Residue replacements in a minibinder against replication protein RepA

Target, RepA from Euryarchaeota: MYQMWLYMEGVRLTPVRRAPSKHRKIKDIDEKDIRISLIGAVISKKDFEFILDDGTGQINVICEEDVDFKEGDLVRVVGRLFTDVVQAEIVKKVEDMDMDLYNSVYELIKEYF

Starting 78-residue binder: QKHFNLTEEQREKVYKLAKKAMEPFMGDNYAEYVERIVEDEEATEEEKEEAKKEYKEYLKKFAKIFEKLLDILAKKMQ

Predicted starting complex, target first:
Amino acid sequence: MYQMWLYMEGVRLTPVRRAPSKHRKIKDIDEKDIRISLIGAVISKKDFEFILDDGTGQINVICEEDVDFKEGDLVRVVGRLFTDVVQAEIVKKVEDMDMDLYNSVYELIKEYF
Amino acid sequence: QKHFNLTEEQREKVYKLAKKAMEPFMGDNYAEYVERIVEDEEATEEEKEEAKKEYKEYLKKFAKIFEKLLDILAKKMQ
């Protein structure tokens, strides 16, 4: 009785589930995106913030900890999208990426999704 | 097999290159996301089935993309 009453009165309060990240170029970011993955160059770094430029746009990235990279480095950012800011969960330096191949795969994926 | 008479070493290189190139696009923790929904006692059966279905479709699409990427890379190895 008591448990049934609580169930019937409750709007289903499902915890917000962390969505899988979607890989984007900045020009293709959707307002409805929850978690995104970006790859681009660091063009300004100050404290726990930097601007990421992927050749299609720029976006502000906020980190929770100091990160060991410099302006000009190519990085991958995975994080939550808030308006025009990404709250980073992962920031990692990208080394030895074939950018022509990366761009080709990006366009190929758009054909299937 | 049909990868332009590539040596075994060349085929493994193509596979590794394709796998590395796909990593940014496959979403981190998608399998874990689906597992959390399937194991959630508060999730409806509809939500569980939808999550499984979406994951299967996701995997099918990436399998097709991966095969095309392997073909592209094999041709570049010529």

The site combined a hydrophobic helical face of the target (Leu101, Tyr102, Val105, Leu108, Ile109, Tyr112 and the adjoining Phe113) with a more polar loop spanning Arg17 to His23. Binder helices 1 and 3 covered the hydrophobic face, and helix 2 lay against the loop. All structures and binding effects were computed rather than measured.

The K61R/F62L variant seemed, by prediction, to bind less strongly than the starting design. Binder Arg61 added a hydrogen bond to the backbone of target Tyr112, but Leu62 reached only target Phe113, whereas Phe62 had also covered Ile109. The binder shifted, and the smaller side chain may have left this surface underfilled.

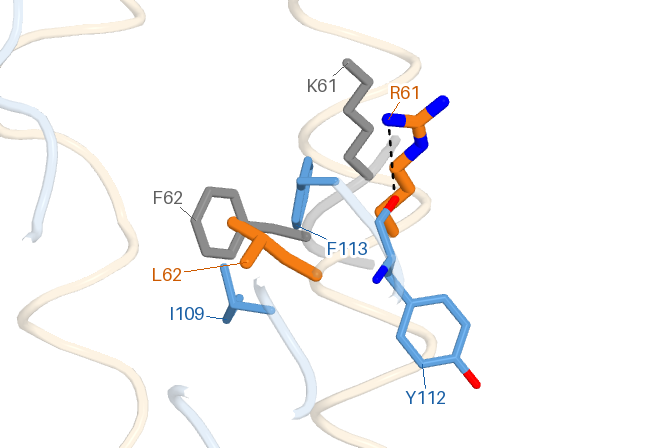
K61R/F62L, with old side chains in gray, new ones in orange and target Ile109, Tyr112 and Phe113 in blue. Here and below, any dashes link polar atoms that lie close in one sampled model; the text follows the consensus of the predictions, so the two can differ.

The E47Q/K68E variant was predicted to bind about as strongly as the starting design and was not retained. Binder position 47 was peripheral. Glu68 still lay against target Leu108 and Tyr112 and hydrogen-bonded to the latter, a gain perhaps offset by repulsion from target Glu111.

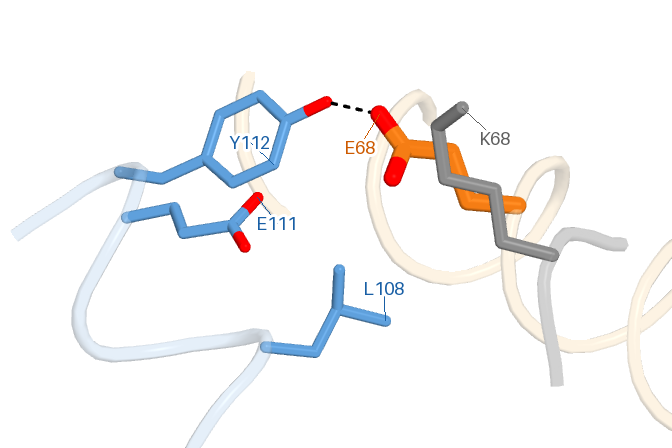
K68E beside target Leu108, Glu111 and Tyr112.

In the model, Y33D/F62W rendered the binder stickier toward the target, and this variant became the running best. Binder Asp33 contacted only target Arg18, where tyrosine had spanned Arg18 to Pro20, while Trp62 preserved contact with target Ile109 and Phe113. The binder moved, and its Gly27 and Asp28 gained hydrogen bonds to target Arg76 and Ser21, respectively. Charge complementarity, the broader ring or both could have helped.

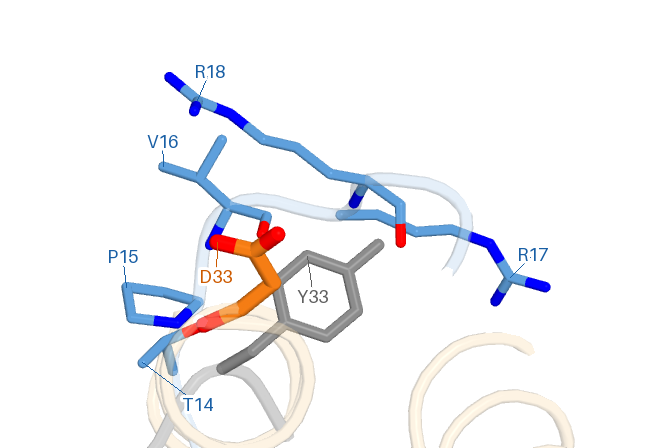
Y33D near target Thr14 to Arg18, with the old binder overlaid on the new pose.

The G27S replacement compromised predicted affinity. The backbone of binder Gly27 had hydrogen-bonded to target Arg76, but serine found no lasting partner. As the binder shifted, its Asp28 lost hydrogen bonds to target Ser21 and Arg35. In this background, the loop may have relied on glycine's conformational freedom.

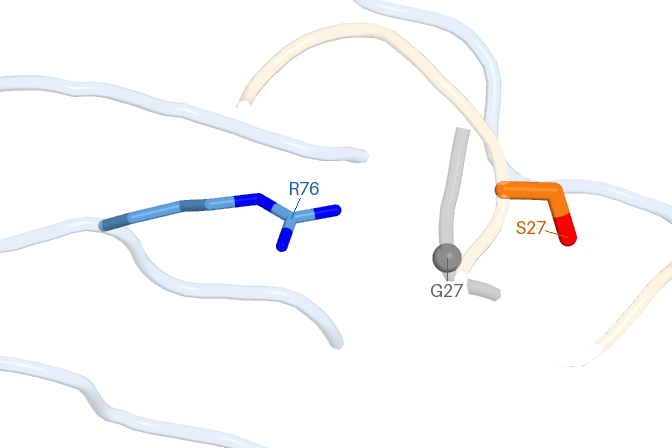
G27S beside target Arg76.

Against the target, D33Y/A63L performed worse than the running best in the calculations. The binder's restored Tyr33 touched target Pro20 instead of Arg18, and hydrogen bonds to target Arg76 and Ser21 disappeared as the pose changed. Binder position 63 made no consistent contact, suggesting, without proving, that losing the aspartate was responsible.

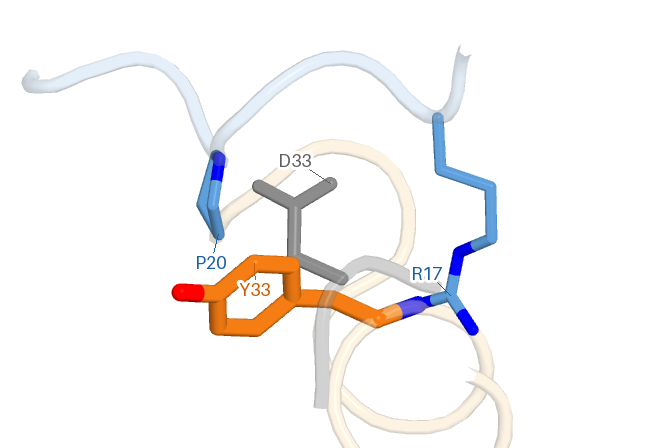
D33Y near target Arg17 and Pro20, with the old binder overlaid on the new pose.

The F25L/E50Q variant appeared in the model to bind more strongly and became the running best. Binder Leu25 kept phenylalanine's contacts with target His23 and Tyr102, and in an adjusted pose it reached Ile39 and made a backbone hydrogen bond to Arg76. Binder position 50 only grazed target Arg17 before and after, so a better fit of leucine was the likelier explanation.

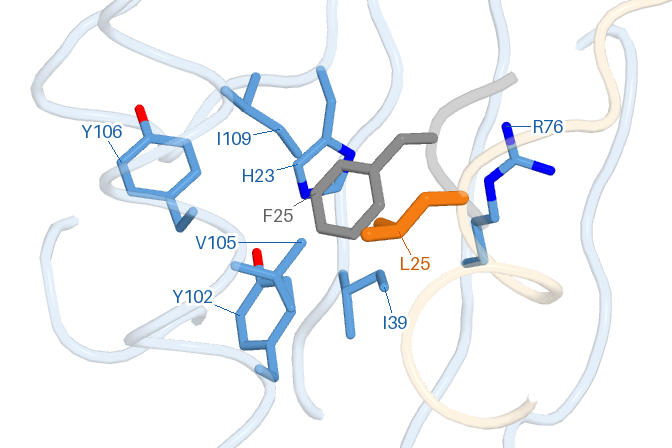
F25L among target His23, Ile39, Arg76, Tyr102, Val105, Tyr106 and Ile109.

Tried again in this background, G27S was predicted to bind more strongly and was carried forward. Binder Ser27 exchanged glycine's bond to target Arg76 for packing against Pro20 and Ser21 and a hydrogen bond to the Ser21 backbone. Binder Asp28 released target Ser21 and formed a salt bridge with Arg76, while binder Leu25 reached target Ile109. The preceding replacements had plausibly positioned the loop to allow this exchange of partners.

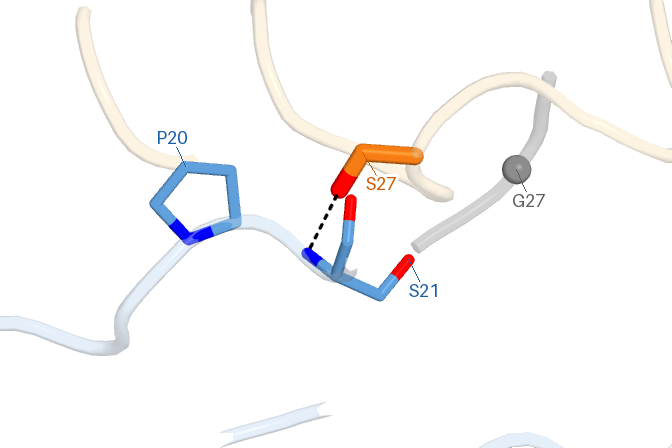
G27S near target Pro20 and Ser21, with the old binder overlaid on the new pose.

As modelled, P24L/L73F left the binder far less sticky toward the target. Binder Leu24 added contact with target Ile39, and Phe73 with target Val105. However, the binder was displaced, separating its Ala21 from target Leu101 and its Leu25 from target Tyr102 and Val105. The added bulk may have disrupted existing packing.

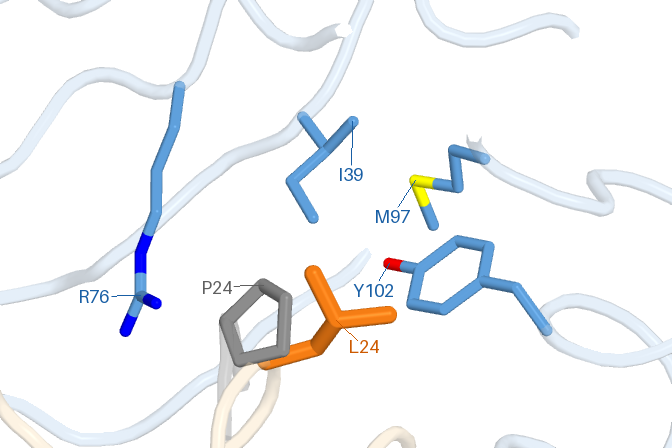
P24L among target Ile39, Arg76, Met97 and Tyr102.

The K61E/K64R replacements severely compromised predicted affinity. Binder positions 61 and 64 still rested on target Phe113 and Tyr112, respectively, so the contacts did not explain the loss. Charge reversal near the target's carboxyl terminus was one possible cause.

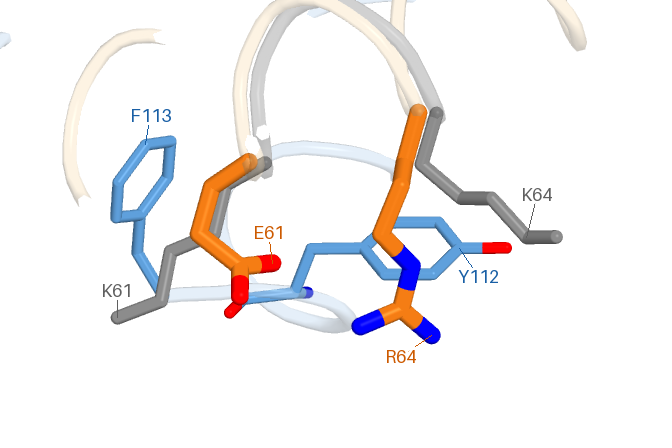
K61E/K64R beside target Tyr112 and Phe113.

The D33P variant was computed to perform far worse than the running best. Binder Asp33 had formed a salt bridge with target Arg18, whereas proline lay against target Pro20. The pose changed, and binder Ser27 lost its packing against the target loop. Both the missing charge and proline's tendency to distort helices may have contributed.

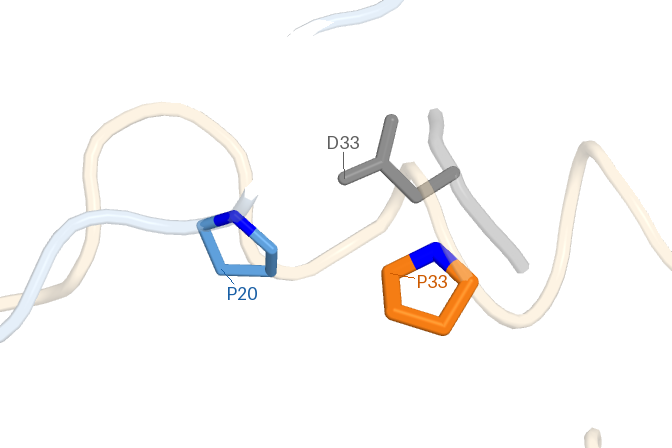
D33P near target Pro20, with the old binder overlaid on the new pose.

The E42N variant seemed to match the running best in predicted binding strength and was not retained. Binder Glu42 had no persistent partner, and asparagine merely brushed target Arg12, Leu13 and Thr14, consistent with a loop position at the margin of the interface.

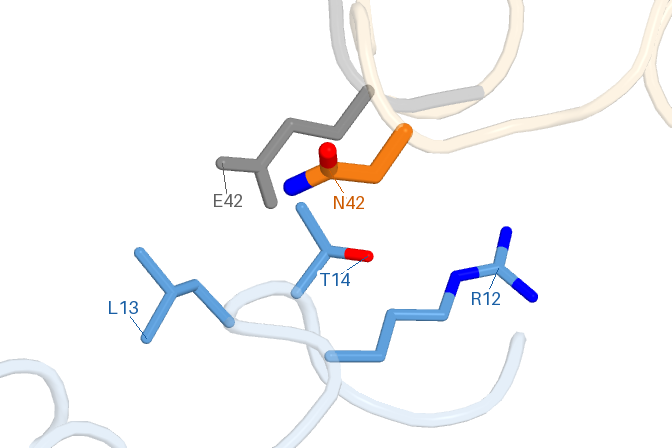
E42N beside target Arg12, Leu13 and Thr14.

The K61L/L73Y variant was predicted to bind far less strongly. Binder Leu61 touched target Tyr112 as well as Phe113, and Tyr73 remained on target Leu101. Yet binder Ala21, Tyr58 and Trp62 lost contact with target Leu101, Phe113 and Val105, respectively. Either replacement could have unsettled this surrounding packing.

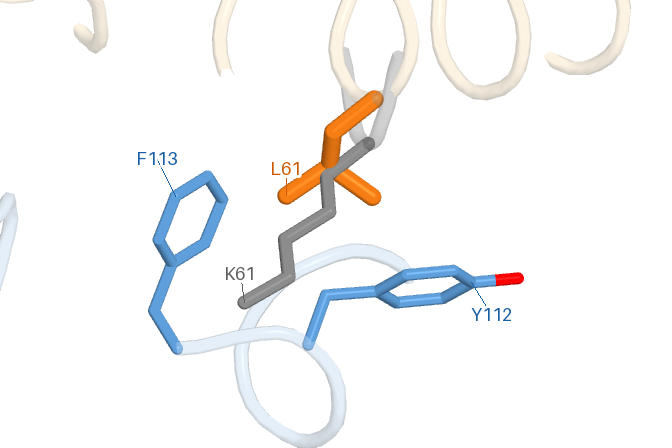
K61L beside target Tyr112 and Phe113.

In the calculations, K20R made the binder no more or less sticky toward the target, and the running best stood. Binder Lys20 had only skimmed target Asp96, and arginine approached Glu95 and Asp96 just as loosely, preserving the charge without forming a firm pair.

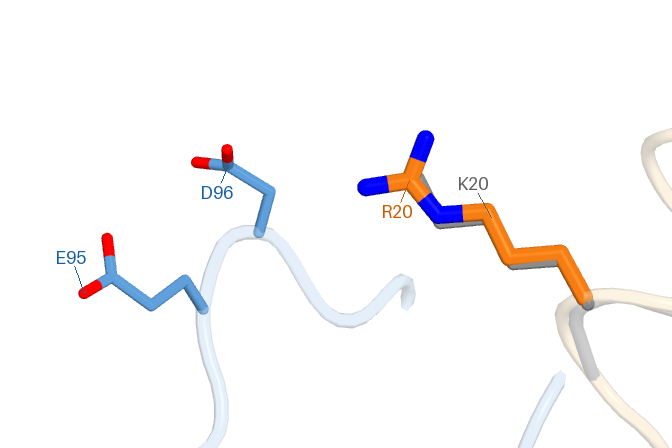
K20R beside target Glu95 and Asp96.

The I65W replacement sharply reduced computed affinity. Binder Ile65 had nestled among target Leu108, Ile109, Tyr112 and Phe113. Tryptophan also reached Val105, but the binder shifted, its Trp62 losing that same residue and its Tyr58 losing target Phe113. The ring was probably too large for a space that isoleucine already filled.

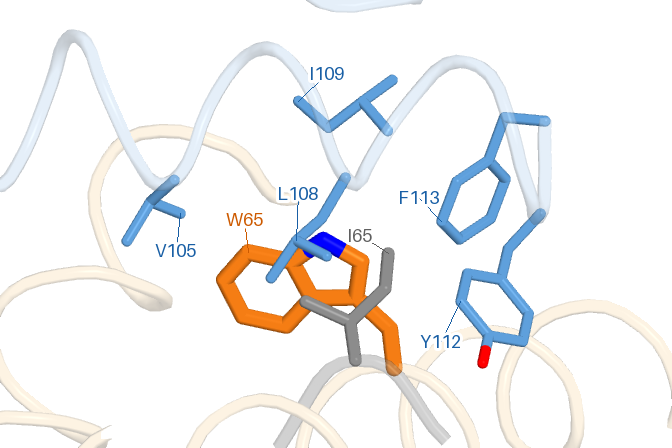
I65W among target Val105, Leu108, Ile109, Tyr112 and Phe113.

Against the target, the modelled A21V/M26E variant performed worse than the running best. Binder Val21 reached target Val105 in addition to Leu101, but Glu26 lacked methionine's backbone hydrogen bond to target Arg76 and formed no salt bridge in its place. The binder also moved, pulling its Ser27 from target Pro20 and the Ser21 backbone. These losses may have outweighed the added packing.

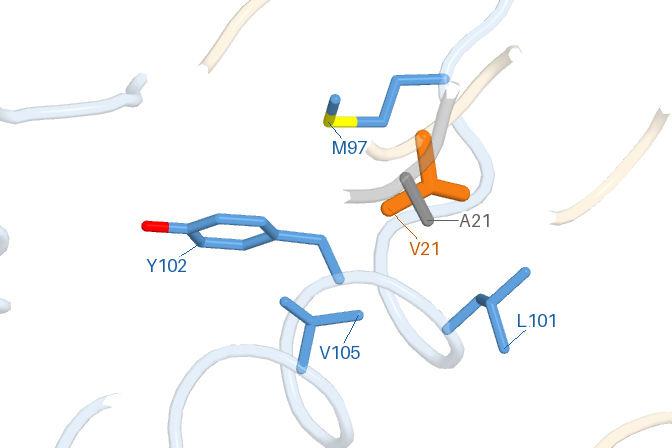
A21V among target Met97, Leu101, Tyr102 and Val105.

The Y30L/K64I variant appeared, by prediction, to bind far less strongly than the running best. Binder Ile64 stayed against target Tyr112, but Leu30 scarcely reached target Pro20, on which tyrosine had rested. The bonds from binder Met26 to target Arg76 and from binder Asp33 to target Arg18 also disappeared. Loss of aromatic packing against proline was a plausible cause, although neither replacement was tested alone.

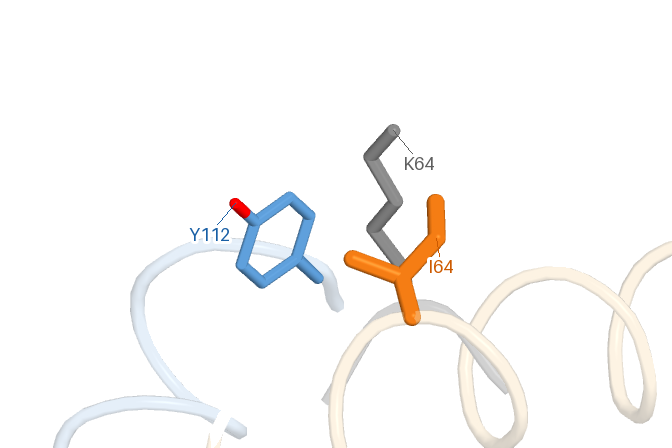
K64I beside target Tyr112.

The best design overall carried F25L/G27S/Y33D/E50Q/F62W. It was predicted to bind far better than the starting design, with a confidently modelled interface.

Final binder: QKHFNLTEEQREKVYKLAKKAMEPLMSDNYAEDVERIVEDEEATEEEKEQAKKEYKEYLKKWAKIFEKLLDILAKKMQ

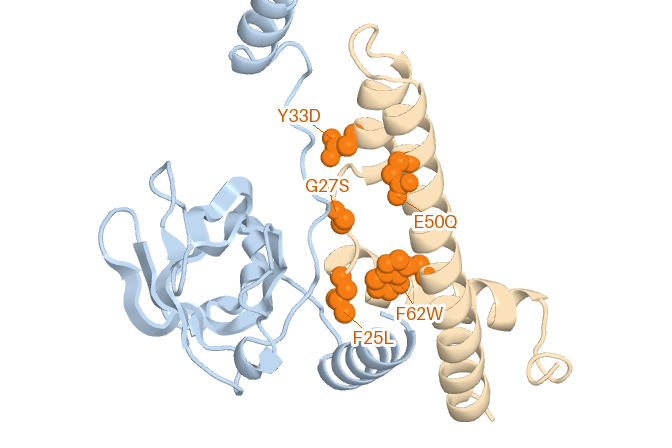
The final complex, with the target in pale blue, the binder in pale orange and side chains that differ from the start as orange spheres.

The predictions favored closely fitted nonpolar side chains over the target's helical face: binder Ala21, Leu69 and Leu73 against target Leu101, binder Leu25 against target Tyr102, Val105 and Ile109, and binder Trp62 and Ile65 around target Ile109 and Phe113. Binder Lys61 and Lys64 bordered this patch, and every variant replacing either fared worse, though always with a second replacement present. On the polar side, the predictions favored acidic binder residues, with Asp28, Asp33 and Glu54 pairing with target Arg76, Arg18 and Arg17, respectively. Target Pro20 was covered by the binder's aromatic Tyr30 and small, polar Ser27, the latter beneficial only after F25L/E50Q. The modelled outcomes argued against tryptophan at binder position 65 and proline at 33 and, less directly, against extra bulk at 21, 24 or 73 and loss of the rings at 30 or 62.